Q: What surface does this binder cover on its target, a Nif11 domain-containing protein from Desulfovibrionaceae?

Target: MSIDDALAYMKRMREDPAFRTQVQALHDGDDQDAAWAFVKEQGYEFNFSEFLQAQQEDMESLTLATPQ

Starting binder, a 79-residue minibinder: SEVERQLERQIELFKKQVKLAEEKVAKASGSNLKAAERLLRLFEDIHQALKDLAEKVKKEGMSDRSIEMSVIHILSSHQ

Predicted complex (target, then binder):
């Protein structure tokens, strides 16, 4: 359980369309517990506070992005 | 609840990020314009999804856990 797990999860959602589609399908099935059990089985454990901290770090990276 | 307050904070945060991204688009040119437009659309989509969630919470009621899981999904699925 960590901020690092939240960061890794967001990176995988961004970079792995099959994973993202699977997660979305579970959420579409009205069973949020099944969706989050799947995420935990994939090795990502984090709480809401850890996720929000990780998201803030990601967003800071996005807003600072002026790639050369 | 604390989670509902955090949802409202996230809505306000992304409202501000949309405004800042709009300003970047207005000033951008060339390849910077395409990157700025992509960022603007990202923040607009997230902001709208969070507002839709808040509407659902108000109309149907949701547990704190369900709100948390929904916010996490919104923030992670639009990137």
């Amino acid at each position: 359980m960590s901020i690092d797990d939240a960061l890794a999860y967001m990176k995988r959602m961004r970079e792995d369309p099959a994973f993202r589609t699977q997660v979305q399908a579970l959420h579409d099935g009205d069973d949020q517990d099944a969706a989050w059990a799947f995420v935990k089985e994939q090795g990502y454990e984090f709480n809401f506070s850890e996720f929000l901290q990780a998201q803030q770090e990601d967003m800071e990276s996005l807003t600072l992005a002026t790639p050369q | 609840s604390e989670v509902e307050r955090q949802l409202e904070r996230q809505i306000e945060l992304f409202k501000k990020q949309v405004k800042l991204a709009e300003e970047k688009v207005a000033k951008a040119s060339g390849s910077n314009l395409k990157a700025a437009e992509r960022l603007l659309r990202l923040f607009e989509d997230i902001h709208q999804a969070l507002k839709d969630l808040a509407e659902k919470v108000k109309k149907e009621g949701m547990s704190d856990r369900s709100i948390e899981m929904s916010v996490i999904h919104i923030l992670s699925s639009h990137q």

A: It covers a largely helical surface, where the target's aromatic Trp36, Phe46, Phe48 and Phe51 meet the binder's third helix, and the target's Met59 meets the first two. All structures and outcomes here are computed, not measured. Each mutant is compared with the baseline, the best design so far.

Q: Should I expect leucine 42 to isoleucine with methionine 69 to phenylalanine to change binding?

A: Predicted binding stays intact, and the baseline stands. Position 42 loses only a glancing contact. Phe69 keeps the target's Trp36 and trades Gln32 for His27 and Ala35, apparently an even exchange.

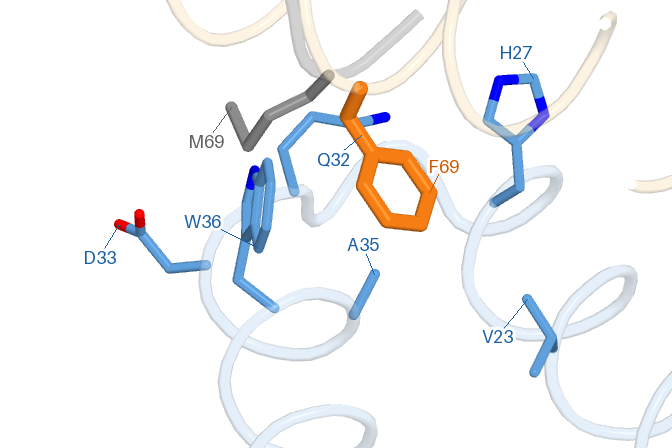
Methionine 69 to phenylalanine near the target's His27, Ala35 and Trp36, with the old side chain gray, the new orange and target residues blue. Each close-up shows one of several predicted models, with close polar atoms joined by dashes; some don't hold up in repeat predictions, and the text doesn't count them.

Q: With isoleucine 72 to threonine, would the complex be more or less stable?

A: About equally stable, by prediction, so Ile72 stays. Smaller, more polar threonine keeps the target's Trp36 and Phe51 but loses Phe46 and Phe48, suggesting some leeway in this aromatic cluster.

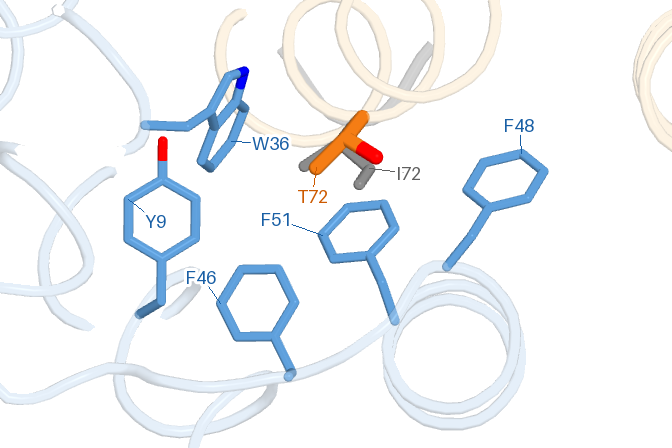
Isoleucine 72 to threonine among the target's Trp36, Phe46, Phe48 and Phe51.

Q: How would binding shift with glycine 61 to proline?

A: It is not expected to shift. Neither residue makes lasting contact with the target from this binder loop, and glycine is retained.

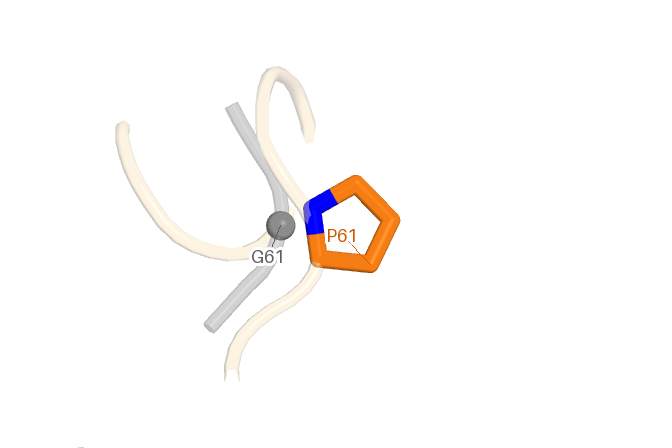
Glycine 61 to proline, with no target residue close enough to draw.

Q: Would methionine 69 to arginine with leucine 75 to methionine gain or lose binding?

A: It is predicted to gain, and becomes the baseline. Arg69 still lies against the target's Gln32 and Trp36, while its positive tip adds a salt bridge to Asp33. Flexible Met75 reaches the target's Leu52 as well as Phe51 and Gln55. Either substitution could contribute.

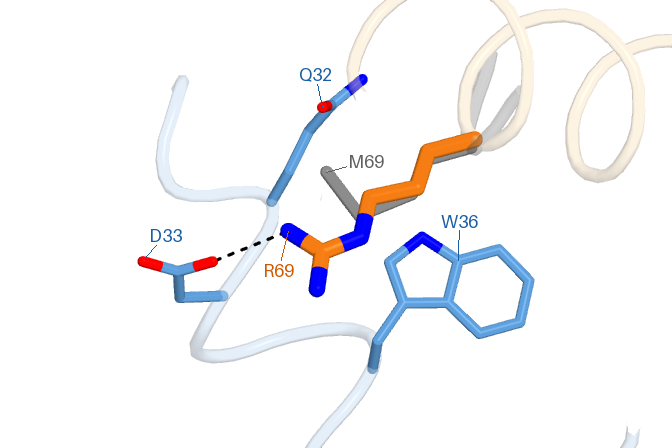
Methionine 69 to arginine beside the target's Gln32, Asp33 and Trp36.

Q: Is glutamate 68 to glutamine with methionine 75 to leucine predicted to give tighter binding, and so worth synthesizing?

A: No, it is predicted to bind worse, so the baseline holds. Position 68 touches the target's Phe48 either way, but Leu75 and the binder's Gln6 both lose the target's Leu52. Methionine's longer reach may matter.

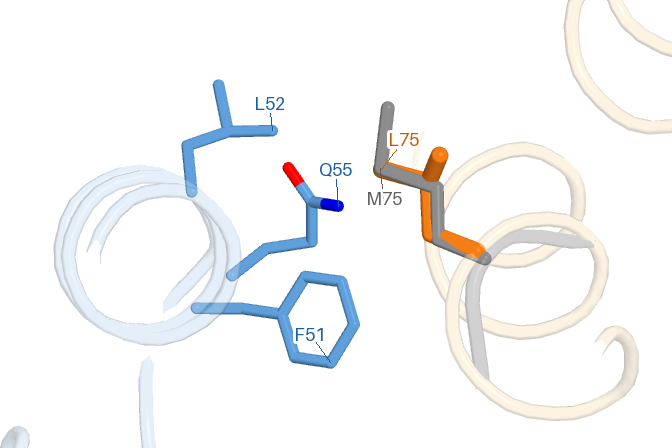
Methionine 75 to leucine near the target's Phe51, Leu52 and Gln55.

Q: Does phenylalanine 14 to histidine with valine 71 to tyrosine improve recognition?

A: No, predicted recognition worsens, and both are dropped. His14 still meets the target's Met59. Tyr71 extends beyond Phe48 to the target's Phe51, Leu52 and Gln55, hydrogen-bonding to the last. However, the binder's Met75 loses Leu52 and its His73 loses a hydrogen bond to Gln24. Tyrosine may crowd its neighbors, or histidine may be too polar for Met59.

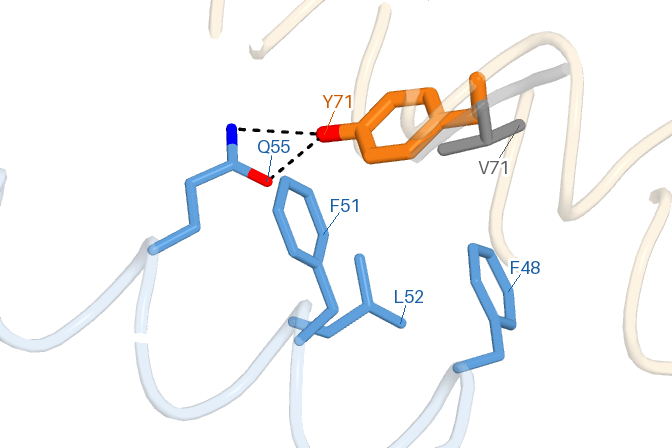
Valine 71 to tyrosine beside the target's Phe48, Phe51, Leu52 and Gln55.

Q: Should I expect glutamine 17 to arginine to leave binding intact?

A: Expect a change for the better, making this the baseline. Both residues rest against the target's Met59, so the local contact does not explain it. Farther along, the binder's Lys24 gains a hydrogen bond to the target's Thr63 backbone and contact with Thr66, while its Lys27 reaches the target's Gln68. Arginine may help seat the first helix.

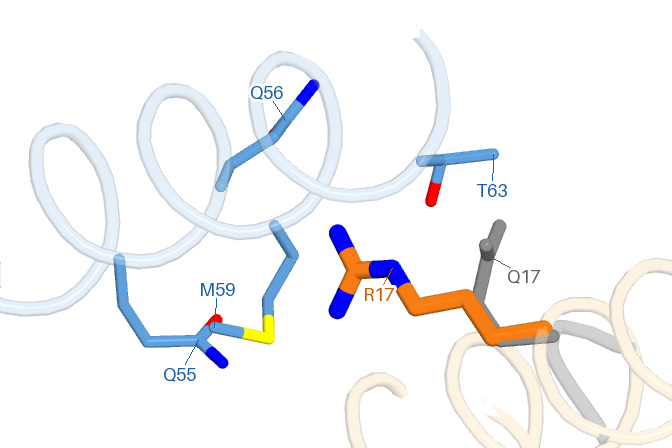
Glutamine 17 to arginine near the target's Gln56, Met59 and Thr63.

Q: Would phenylalanine 43 to arginine with isoleucine 72 to valine make the complex more or less stable?

A: Much less stable in the model, so neither is kept. Val72 retains its aromatic partners, but Arg43 abandons the target's Met59 for a hydrogen bond to Thr63. The binder's Lys24 and Lys27 also lose contacts with the target's tail. Since threonine is tolerated at 72, losing hydrophobic Phe43 is the likelier cause.

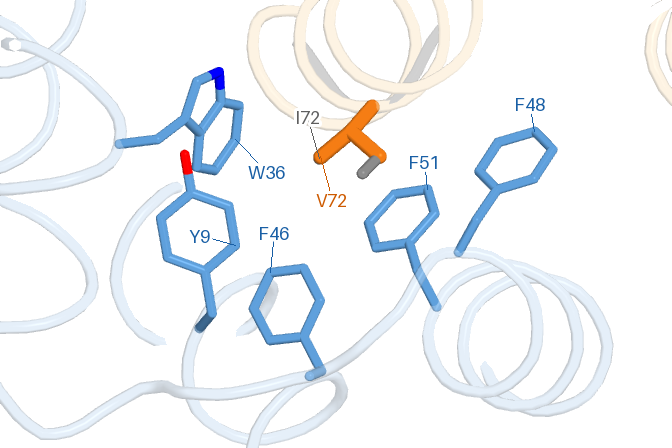
Isoleucine 72 to valine among the target's Trp36, Phe46, Phe48 and Phe51.

Q: How would binding shift with phenylalanine 14 to leucine and lysine 27 to aspartate?

A: Predicted binding is about the same, and the baseline stays. Leu14 keeps the target's Met59 but loses Gln55, and Asp27 only grazes the target's Gln68. A new salt bridge from the binder's Arg17 to the target's Glu60 may compensate.

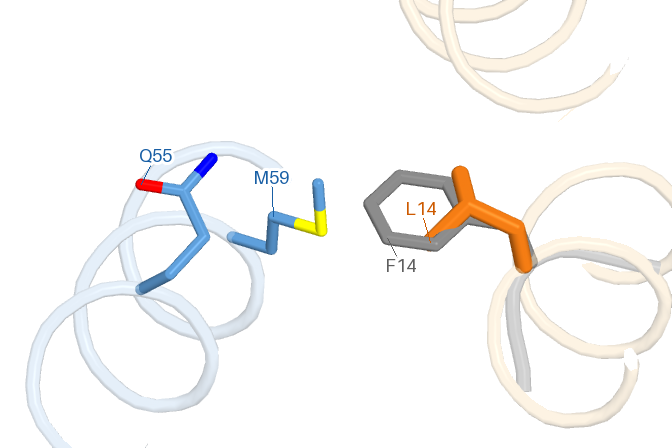
Phenylalanine 14 to leucine beside the target's Gln55 and Met59.

Q: Would glutamate 68 to serine with isoleucine 72 to threonine keep, gain or lose binding?

A: It is predicted to keep binding, leaving the baseline unchanged. Ser68 still touches the target's Phe48, while Thr72 loses that ring but keeps Trp36, Phe46 and Phe51. Both positions seem to accept smaller side chains.

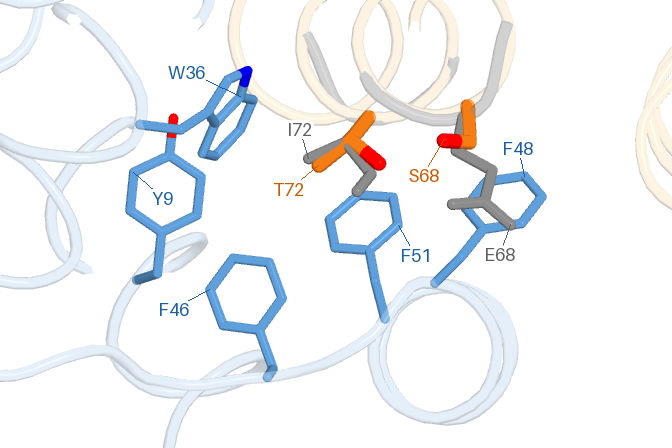
Glutamate 68 to serine and isoleucine 72 to threonine near the target's Trp36, Phe48 and Phe51.

Q: Is lysine 24 to phenylalanine with lysine 27 to tyrosine worth making?

A: No, weaker binding is predicted, and the lysines stay. Phe24 touches the target's Thr63 and Thr66, but its ring cannot replace lysine's hydrogen bonds to their backbone. Both positions lose the target's Gln68. Given that aspartate is tolerated at 27, Lys24 is plausibly the greater loss.

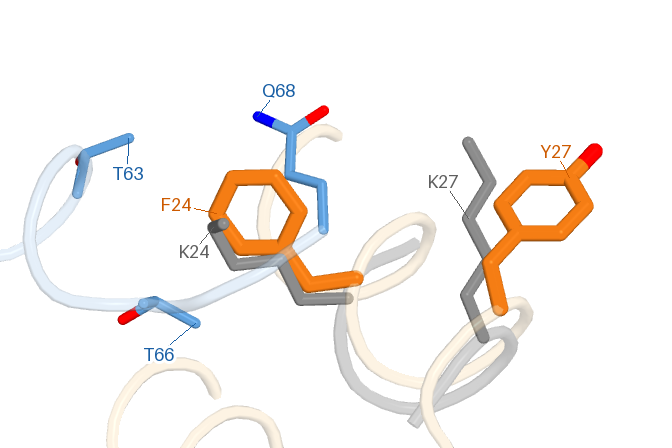
Lysine 24 to phenylalanine and lysine 27 to tyrosine near the target's Thr63, Thr66 and Gln68.

Q: Does alanine 28 to methionine with glutamine 79 to asparagine improve recognition?

A: No, modelled recognition declines, so both are discarded. Asn79 keeps the target's Arg14. Where alanine only brushes the target's tail, Met28 contacts Thr66, Pro67 and Gln68, yet the binder's Lys24 loses Thr63 and its Lys27 loses Gln68. The extra bulk may displace the tail.

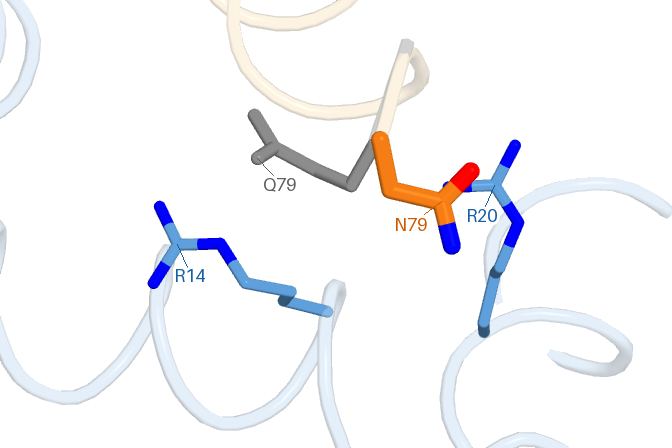
Glutamine 79 to asparagine near the target's Arg14 and Arg20.

Q: Should I expect glutamate 68 to glutamine with histidine 73 to phenylalanine to change binding?

A: Yes, for the better in the predictions, and both enter the baseline. Position 68 still meets the target's Phe48. Phe73 gives up histidine's hydrogen bonds to the target's Gln24 and His27, but stays against both and adds Val23 and Trp36. Nonpolar contact seems more valuable here than those bonds.

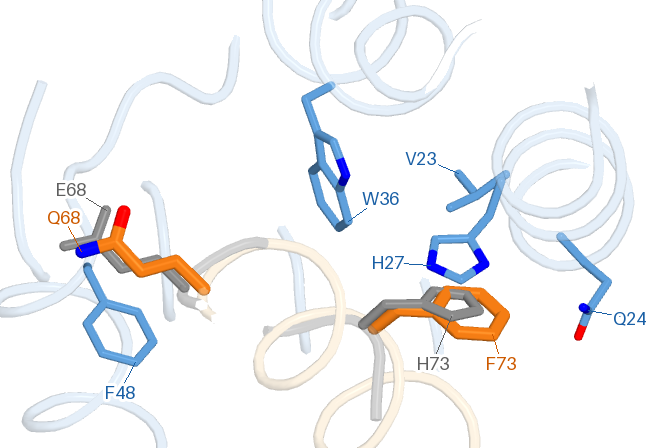
Histidine 73 to phenylalanine and glutamate 68 to glutamine near the target's Val23, His27, Trp36 and Phe48.

Q: With arginine 17 to serine and leucine 39 to methionine, would the complex be more or less stable?

A: Far less stable, as computed, so the baseline holds. Short Ser17 scarcely reaches the target's Met59, and Met39 keeps Thr66 but loses Leu62. Either could loosen the hold on this end of the target.

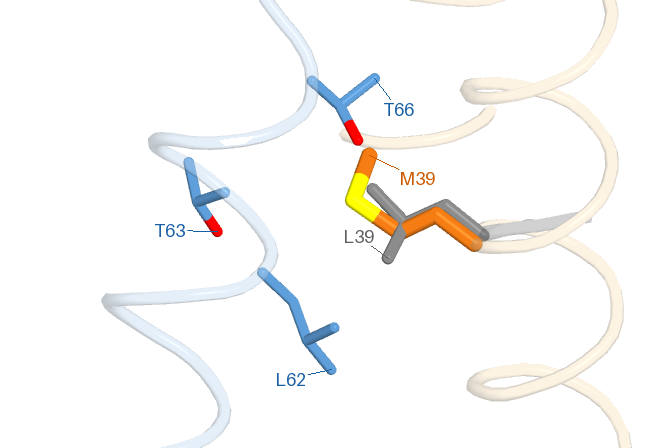
Leucine 39 to methionine near the target's Leu62, Thr63 and Thr66.

Q: How would binding shift with arginine 17 to glutamine and serine 70 to leucine?

A: It is predicted to weaken greatly, and neither carries forward. Gln17 keeps the target's Met59, and Leu70 exchanges a faint contact with His27 for one with Gln32. The binder's Lys24 no longer nestles against the target's Thr63 and Thr66. That fits a role for Arg17 in positioning the helix, though Leu70 may share responsibility.

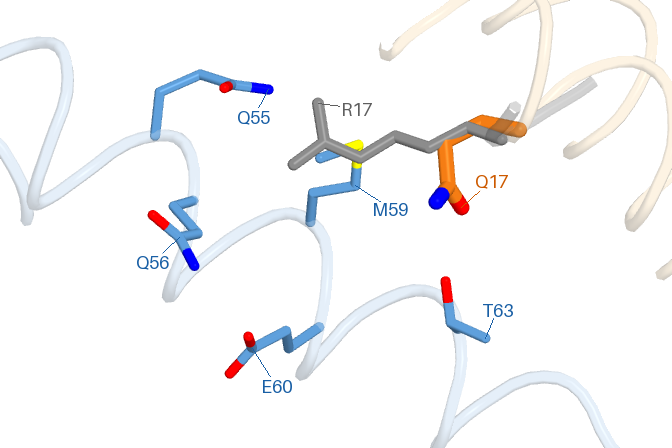
Arginine 17 to glutamine near the target's Gln56, Met59 and Glu60.

Q: Would glutamine 68 to glutamate keep, gain or lose binding?

A: It is expected to keep binding, and glutamine stays. Both touch the target's Phe48. This points to Phe73 as the source of the earlier paired gain, and to Leu75 as the cause of the earlier paired loss.

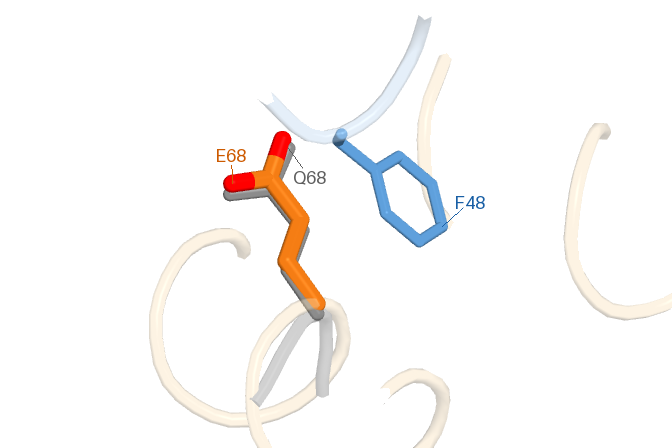
Glutamine 68 to glutamate beside the target's Phe48.

Q: Which design comes out best?

A: The one carrying Arg17, Gln68, Arg69, Phe73 and Met75. It is predicted to bind far better than the start, with a confidently modelled interface.

Final binder: SEVERQLERQIELFKKRVKLAEEKVAKASGSNLKAAERLLRLFEDIHQALKDLAEKVKKEGMSDRSIQRSVIFIMSSHQ

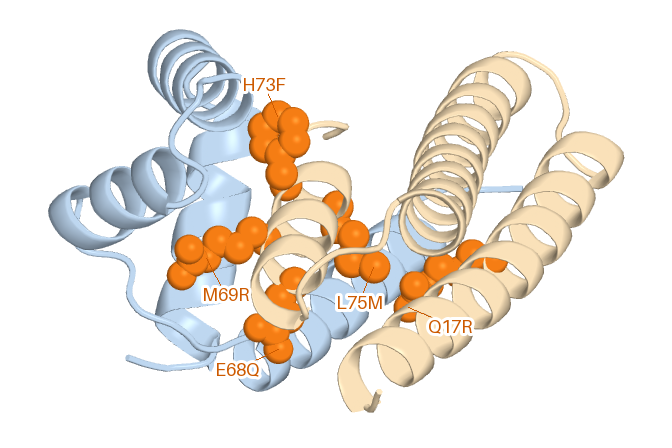
The final complex, with the target pale blue, the binder pale orange and side chains that differ from the start as orange spheres.

Q: What does this target want from a binder?

A: The predictions favor nonpolar side chains along the third helix: Phe73 against the target's Val23 and Trp36, Met75 against Phe51 and Leu52, and Ile72 in the aromatic cluster, though threonine also serves there. The binder's Arg69 complements the target's Asp33, while position 68 is permissive.

Around the target's Met59, they favor arginine at binder position 17 and hydrophobic residues at 14 and 43. Toward the tail, they favor Leu39 and the backbone hydrogen bonds of Lys24.

They discourage shortening Arg17, putting a charge at 43, making 24 aromatic, or adding bulk at 28 or 71, although these warnings come largely from paired substitutions. New contacts appear to be a poor bargain when they disturb existing ones.